The binder covered a broad patch of the bacterial toxin YhaV, where helices and strands brought leucines and aromatic rings together beside loops and charged side chains.

Target sequence: MLTINGWTILAHPLFLAQSEKLTDAVEALKVKKPDEYQRNASTKLLAALNKLVFQKIPVDPTATVYRQGSTLGEAHKHWFRAKFGNGRFRLFFRYDSTAKIIIFAWVDDETTLRTYGAKTDAYKVFKGMLEDGNPPDDWTALRKAASDQVAVERLEKASPPNP

The starting design was a 67-residue minibinder with an acidic N-terminal loop followed by three helices.

Starting sequence: QDDDEEYDLSNKEDLEEVRAGLILMSGSADAFIRGLERNGLTPEEAKELFASMKSEVAELMARFDEQ

In silico complex, binder last:
């Protein structure tokens, strides 16, 4: 079980699948173009995402900068998000201050949606996913999915090696 | 606002940015498609949007990679 700054760090399988897809793409690029891959957009995006998950958010997940207010609707104020990638991406997460648990759930790409003319945005899409039940909005269901031993091991594999 | 920007898919740097985002989104494709449906797209429209984004980016990147 990964602990950073006194917080237990967990991730939902949706986030893990996204992180692993991006990691796999970066590893393939590193093999193919070892002298160039660090400048590639995928490598920079992965680095920014990992910095949020394993460094920035665990400093204080309760910080006001992560509050989205009622943008996801009044029933979903317990969801928070961190903007990254020059404001193009949003990492959605929840926390429980009593249990000292952070659960990372999903990342959205707002700018790509707009480029293809979608009549929606990252918050509306995530709200729709919550209404569909994946990820679950219920804390107990969310924590159960993220606490699965396979999910825990997948997140630990993604964590940076240096303490 | 930062959500006003659009990518130029004829620009390789922008295309690489779009590809990075699509790689990330492809990890949650089914859930993403369901989210789109909840936002007024028909099931066909949601599937077509995601498939079209993936296909176009892959085709354009292949041209850059071959040149």
């Amino acid at each position: 079980m990964l602990t950073i700054n006194g917080w237990t760090i967990l991730a939902h399988p949706l986030f893990l699948a996204q992180s692993e897809k991006l990691t796999d793409a970066v590893e393939a690029l590193k093999v193919k173009k070892p002298d160039e891959y660090q400048r590639n957009a995928s490598t920079k995006l992965l680095a920014a995402l990992n910095k949020l998950v394993f460094q920035k958010i665990p400093v204080d997940p309760t910080a006001t900068v992560y509050r989205q207010g009622s943008t996801l609707g009044e029933a979903h104020k317990h969801w928070f998000r961190a903007k990254f990638g020059n404001g193009r991406f949003r990492l959605f997460f929840r926390y429980d201050s009593t249990a000292k648990i952070i659960i990372f759930a999903w990342v959205d790409d707002e700018t790509t949606l707009r480029t293809y003319g979608a009549k929606t945005d990252a918050y509306k899409v995530f709200k729709g996913m919550l209404e569909d039940g994946n990820p679950p909005d219920d804390w107990t269901a969310l924590r159960k999915a993220a606490s699965d031993q396979v999910a825990v091991e997948r997140l630990e594999k993604a964590s940076p090696p240096n303490p | 606002q930062d959500d006003d920007e659009e990518y130029d898919l004829s620009n390789k740097e922008d295309l690489e940015e779009v590809r990075a985002g699509l790689i990330l989104m492809s990890g949650s494709a089914d859930a993403f498609i369901r989210g789109l449906e909840r936002n007024g797209l028909t099931p066909e429209e949601a599937k077509e949007l995601f498939a079209s984004m993936k296909s176009e980016v892959a085709e354009l990147m292949a041209r850059f990679d071959e040149q």

All structures and outcomes here were computed by prediction, and none was confirmed by experiment. Each variant was made from the template, meaning the best design up to that point, and compared with it. Edited residues always belong to the binder, and the residues they touch belong to YhaV.

The first variant combined Leu9Asp and Leu24Thr. Leu9, in the N-terminal loop, had rested on the target's Thr115, and Leu24, in helix 1, against Gln18, Leu22 and Val107. The pair ranked far lower, and the binder could not be placed reliably. Losing hydrophobic contact was a plausible cause, though the two edits could not be judged separately.

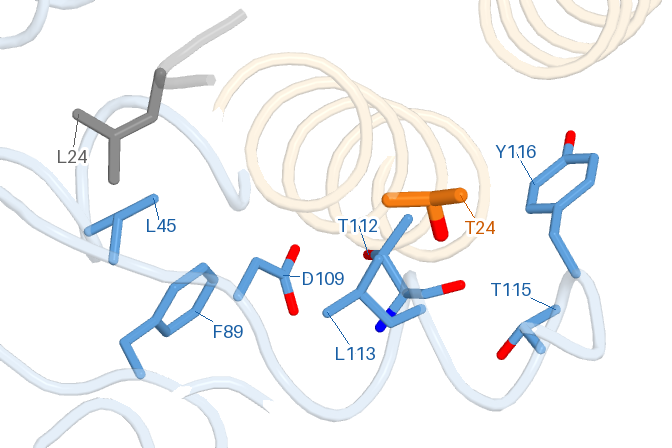
Leu24Thr laid onto the template's pose, with the old side chain gray, the new one orange and target residues, including Leu45, Phe89 and Asp109, blue. Dashes in these pictures mark polar contacts in a single prediction; the text follows the consensus of the predictions, so the two can differ.

Ala20Ser added a hydroxyl to a helix 1 residue that lay against the target's Ala41 and Ser42. The ranking hardly moved, and the template was kept. Serine still met Ser42, while both it and the binder's Glu17 lacked the earlier contact with Ala41, which suggested that this contact mattered little.

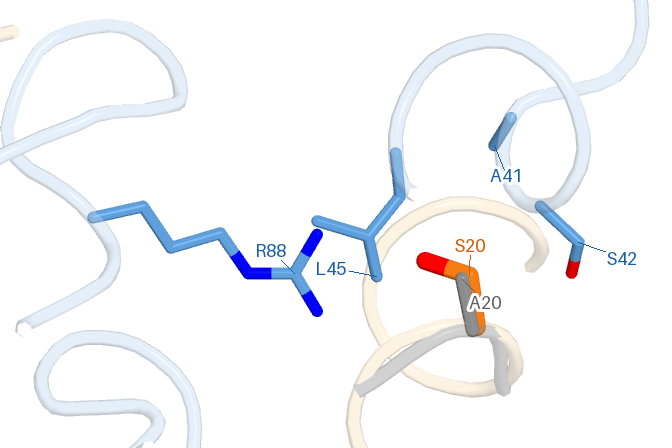
Ala20Ser beside target residues Ala41, Ser42, Leu45 and Arg88.

Leu24His put a polar ring where leucine had met the target's Gln18, Leu22 and Val107. This was predicted to weaken binding. Histidine kept Leu22 and Val107 but lost Gln18, and the binder's neighbouring Met25 came away from the target's Trp106. The flat ring probably fitted this largely nonpolar site less well than leucine.

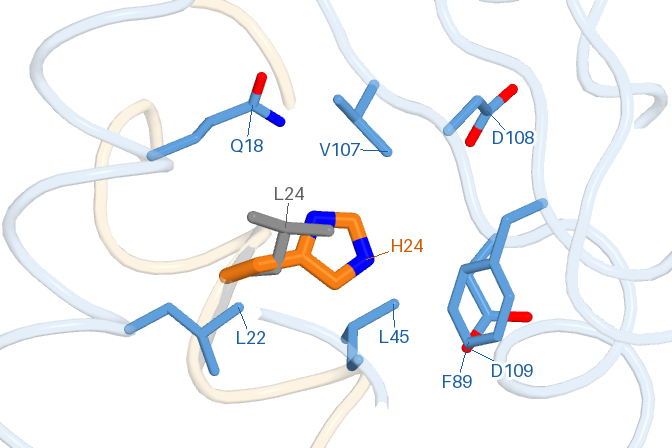
Leu24His among target residues Gln18, Leu22, Phe89 and Val107.

Asn39Asp in helix 2 came with Ser52Tyr in helix 3. Asn39 had leaned on the target's Lys124 and hydrogen-bonded to its backbone, whereas Ser52 only grazed Tyr116. The variant ranked much lower and gave no dependable complex. Aspartate cannot donate a hydrogen bond as asparagine does, and tyrosine needs far more room than serine, so either could have been responsible.

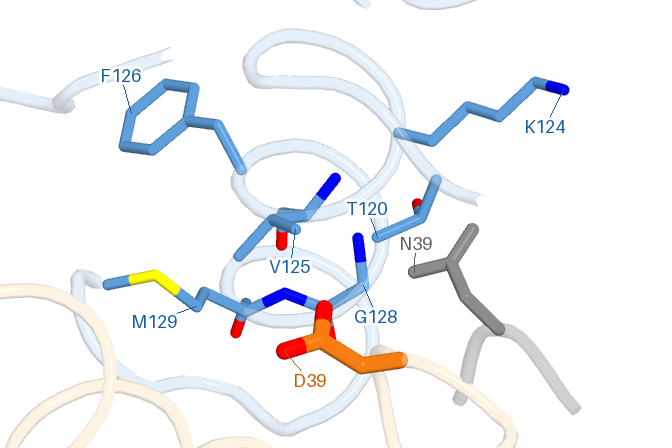
Asn39Asp laid onto the template's pose, near target residues Thr120, Lys124 and Val125.

Asp4Gly removed a side chain from the N-terminal loop, where aspartate had only brushed the target's Arg114. It ranked higher and became the template. Gly4 made a backbone hydrogen bond to Arg114, taking over from the binder's Asp3, and the backbone of the binder's Glu5 gained one to the target's Arg88. Glycine's flexibility may have let the loop settle more comfortably.

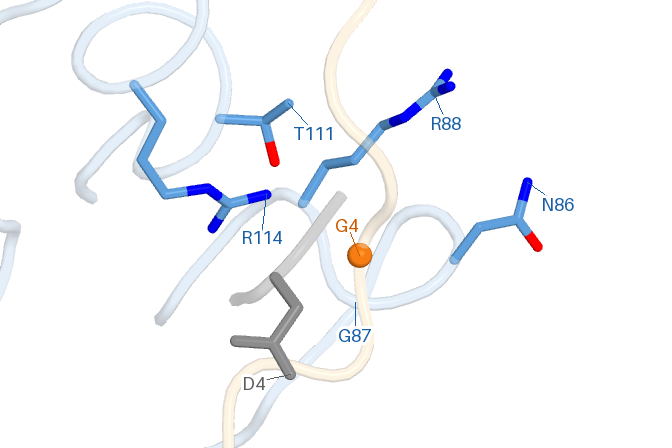
Asp4Gly near target residues Gly87, Arg88 and Arg114, with the old binder laid onto the new pose.

Ala20Ile placed a branched side chain where alanine now touched only the target's Ser42. Predicted binding weakened, even though isoleucine reached Ala41 and Leu45 as well. The binder's Met25 lost the target's Asp108, and the loop lost bonds to the target's Lys83 and Arg88, suggesting that the bulk shifted how the binder sat.

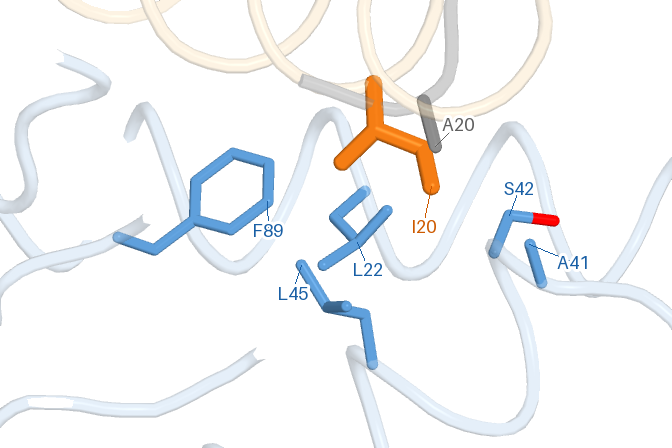
Ala20Ile facing target residues Ala41, Ser42 and Leu45.

Ile23Thr changed a helix 1 residue that spanned the target's Lys21, Leu22 and Ala25. The variant ranked below the template. Threonine kept the first two partners but fell short of Ala25, and contacts rearranged around the target's Arg88. A smaller, more polar side chain probably covered this helix face less completely.

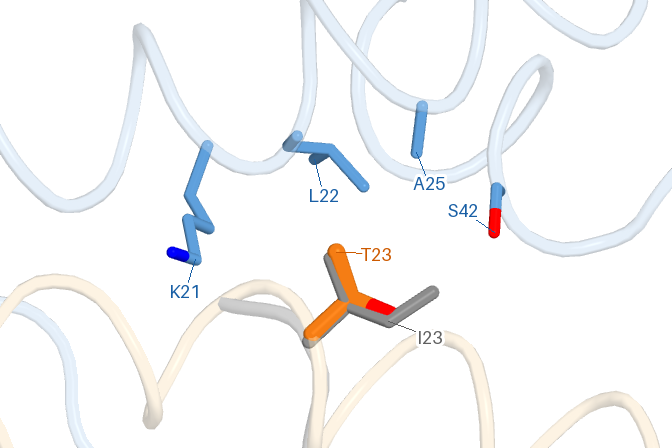
Ile23Thr against target residues Lys21, Leu22 and Ala25.

Asp2Tyr replaced an acid near the binder's N-terminus that had skimmed the target's Gly87 and Arg90. Predicted binding was essentially unchanged, and the edit was not kept. Tyrosine lay against the target's Arg88, which also gained hydrogen bonds from the binder's Tyr7 and Glu17. These gains may have offset bonds lost by the binder's Asp3, Gly4 and Glu5.

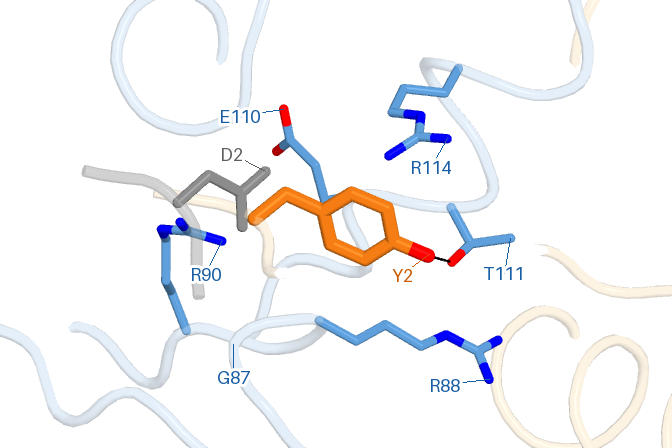
Asp2Tyr with target residues Gly87, Arg88 and Arg90.

In helix 1, Met25Asn altered a residue nestled against the target's Trp106 and Asp108. The ranking fell sharply, and no trustworthy binding arrangement emerged. A short polar amide was probably a poor substitute for methionine's long, flexible side chain beside the tryptophan ring.

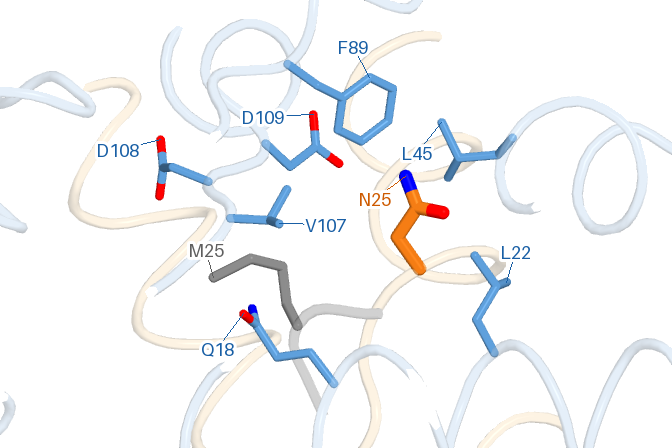
Met25Asn laid onto the template's pose, near target residues Val107, Asp108 and Asp109.

Asp14Arg reversed the charge of a helix 1 residue that formed a salt bridge with the target's Arg88. It ranked lower. The new arginine found no lasting partner, and the binder's loop lost bonds to the target's Lys83, Arg88 and Arg114. The likely cost was exchanging an attraction for like charges close together.

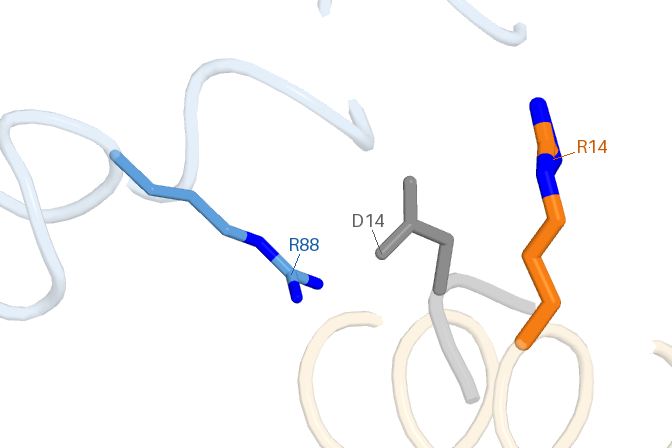
Asp14Arg beside target residue Arg88.

Tyr7Asp and Leu9Asn were made together in the loop. Tyr7 had lain across the target's Arg88, Thr111 and Thr112, and Leu9 on Thr115. The edits were predicted to weaken binding greatly, leaving the binder's position uncertain. The loop may have needed large side chains to anchor it, although neither edit was tested alone.

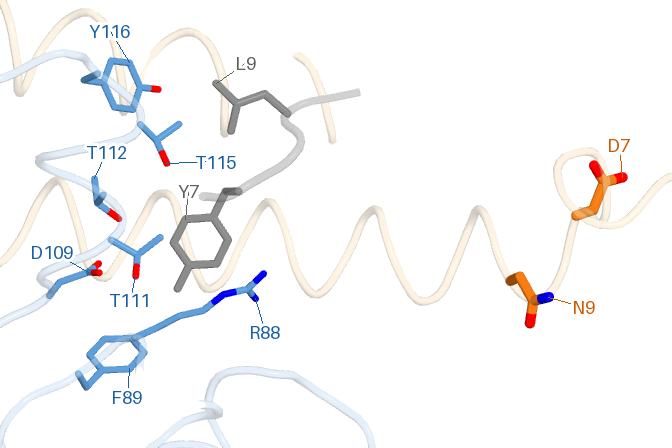
Tyr7Asp and Leu9Asn laid onto the template's pose, by target residues Arg88, Thr111, Thr112 and Thr115.

Ala20Tyr and Gly21Lys enlarged adjacent residues of helix 1. Ala20 had touched the target's Ser42, and Gly21 sat just within reach of Leu45, Phe89 and Asp109. This variant ranked far below the template and had no reliable placement. Crowding where the helix ran close to the target was a reasonable explanation, with each edit's share unknown.

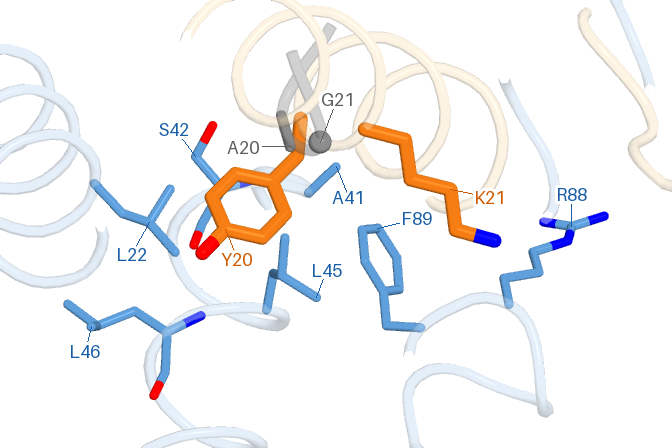
Ala20Tyr and Gly21Lys laid onto the template's pose, facing target residues Ser42, Leu45 and Phe89.

Glu6Pro in the loop was paired with Lys54Gln in helix 3. Glu6 had made only glancing contact with the target's Arg88, Thr111, Arg114 and Thr115, and Lys54 had no regular partner. The pair was predicted to strengthen binding, and both edits entered the template. Pro6 made a backbone hydrogen bond to Arg88, Gln54 still had no steady partner, and the binder's Gly4 gave up its bond to Arg114. Proline may have stiffened the loop in a useful shape, but its contribution was not isolated.

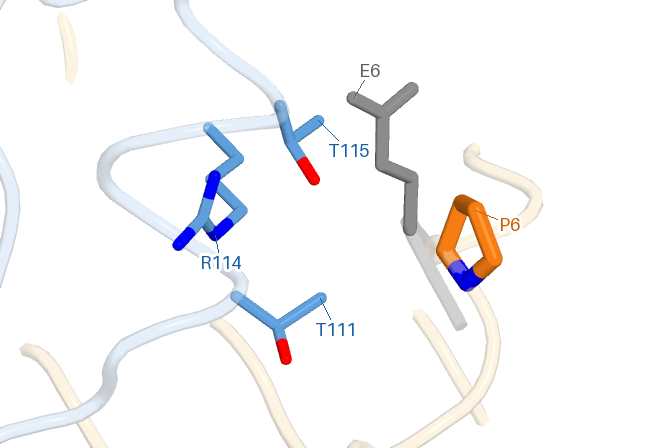
Glu6Pro near target residues Thr111, Arg114 and Thr115.

Asp2Asn neutralized a loop residue that now lightly touched the target's Lys83 and Gly87. The result ranked lower. Asparagine still grazed Gly87 and the binder's Tyr7 gained the target's Thr115, but binder residues 4 to 6 lost their backbone bonds to Gly87 and Arg88. That rearrangement seemed a better explanation than charge alone, since uncharged tyrosine had been tolerated here in the previous template.

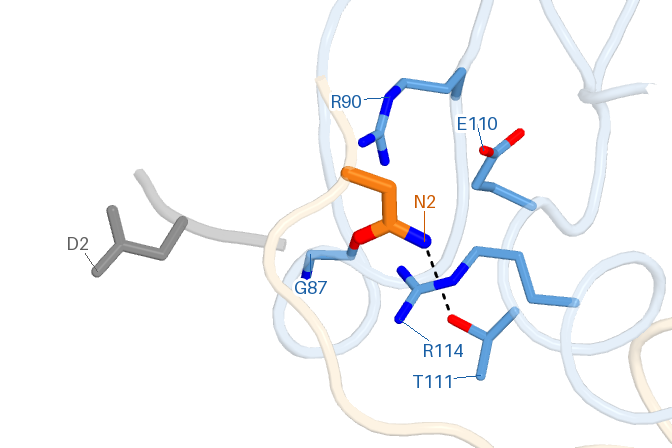
Asp2Asn near target residues Gly87, Arg90 and Arg114, with the old binder laid onto the new pose.

Asp2Asn was then combined with Asp3Glu. Beside the lightly engaged Asp2, Asp3 had formed salt bridges with the target's Lys83 and Arg90. Weaker binding was predicted. Glu3 kept only the Arg90 bridge, Asn2 brushed Arg114, and the same loop backbone bonds disappeared. Because Asp2Asn alone had also removed those bonds, the cost of the longer acid remained unclear.

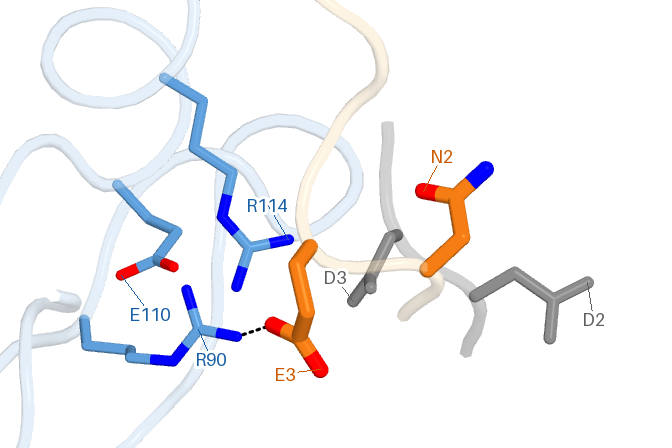
Asp3Glu and Asp2Asn by target residues Arg90, Glu110 and Arg114, with the old binder laid onto the new pose.

Gly21Ala accompanied Ser28Asn. Gly21 had scarcely met the target's Leu45, Phe89 and Asp109, while Ser28, in the loop after helix 1, hydrogen-bonded to Gln18 and Trp106. Together they ranked lower. Ala21 pressed against Phe89 and Asp109, and Asn28 touched Leu14 and Trp106 without either of serine's hydrogen bonds. The missing bonds, the added methyl group or both could have accounted for the decline.

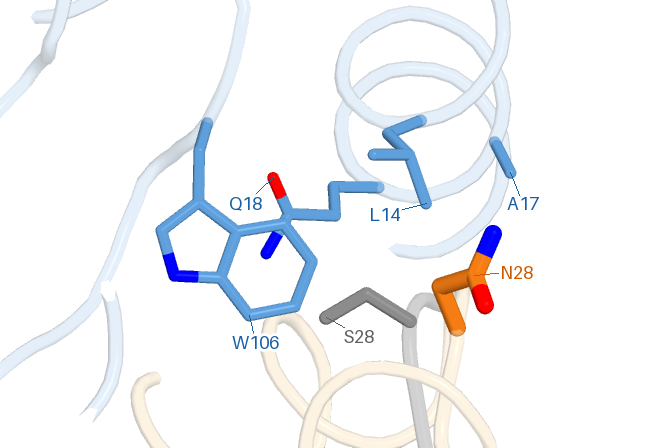
Ser28Asn among target residues Leu14, Ala17, Gln18 and Trp106.

Another variant joined Leu24Asn with Ala31Ile. In this template Leu24 sat among the target's Gln18, Leu22, Leu45 and Phe89, with a backbone hydrogen bond to Gln18, and Ala31 in helix 2 touched Leu14. A large loss of binding strength was predicted. Asn24 met Gln18, Leu22 and Val107 but lost Leu45 and Phe89, while Ile31 kept Leu14 and added Met129. A penalty for polarity at position 24 would agree with Leu24His, though Ile31 may also have contributed.

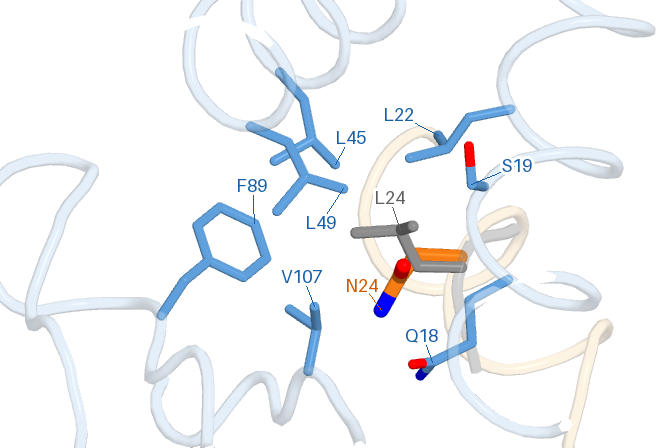
Leu24Asn surrounded by target residues Gln18, Leu22, Leu45, Phe89 and Val107.

Glu5Asp and Leu24Arg changed, respectively, a loop residue whose backbone bonded to the target's Arg88 and the leucine lodged by Gln18, Leu22, Leu45 and Phe89. The variant ranked much lower, with no convincing model of the complex. Placing a long, charged side chain among nonpolar residues was probably costly, but the pairing left the effect of Asp5 open.

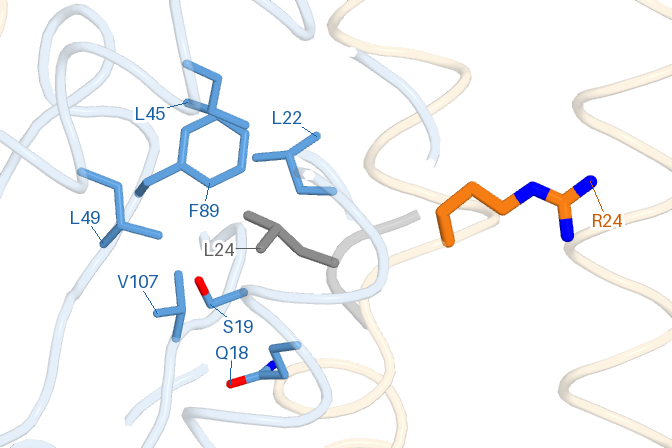
Leu24Arg laid onto the template's pose, among target residues Leu22, Leu45, Leu49 and Phe89.

Ala20Leu lengthened the helix 1 side chain facing the target's Ser42. It ranked far lower. Leucine added contacts with Ala41 and Leu45, yet the binder's Asp3 lost its salt bridges and its Gly4 lost the bond to the target's Gly87. As with isoleucine, and unlike serine, the extra volume appeared to disturb the fit elsewhere.

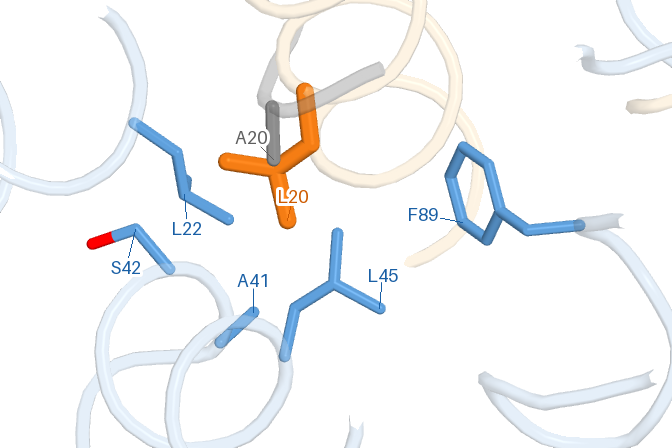
Ala20Leu facing target residues Ala41, Ser42, Leu45 and Phe89.

The best design overall carried Asp4Gly, Glu6Pro and Lys54Gln. It ranked far higher than the starting design, and its interface was predicted with confidence.

Final sequence: QDDGEPYDLSNKEDLEEVRAGLILMSGSADAFIRGLERNGLTPEEAKELFASMQSEVAELMARFDEQ

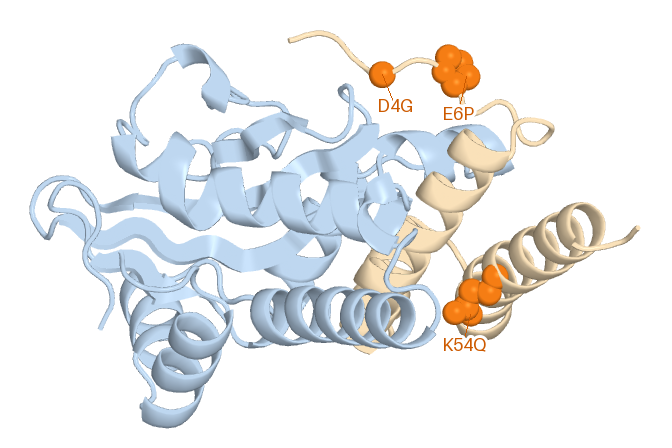
The whole final complex, with the target pale blue, the binder pale orange and the side chains that differ from the start as orange spheres.

The predictions favored a binder with a hydrophobic centre on helix 1: Ile23 across the target's Lys21, Leu22 and Ala25, Leu24 among its Leu22, Leu45 and Phe89, and Met25 against its Trp106. A single polar replacement at each of these positions ranked lower. Binder position 20 did best with a small residue, alanine or serine, and larger ones fared worse despite touching more of the target.

Around that centre, the predictions favored acids facing the target's basic residues, with the binder's Asp14 paired to Arg88 and, on less direct evidence, its Asp3 to Lys83 and Arg90. The preferred N-terminal loop held Gly4 and Pro6, retained Asp2 and offered its backbone to the target's Gly87 and Arg88. The binder's aromatic Tyr7, tiny Gly21 and hydrogen-bonding Ser28 and Asn39 also looked worth keeping, although they, like Pro6, were tested only in pairs. Its Phe32 on the target's Trp106, Leu113 and Val125, its Arg34 and Arg38 on Asp132, and its Met53 on Tyr116 extended the modelled interface but were never edited.

The changes to avoid, by these predictions, were polar or charged side chains at binder positions 23 to 25, bulk at position 20, a positive charge at position 14, and edits that pulled the loop backbone off the target without compensating contacts.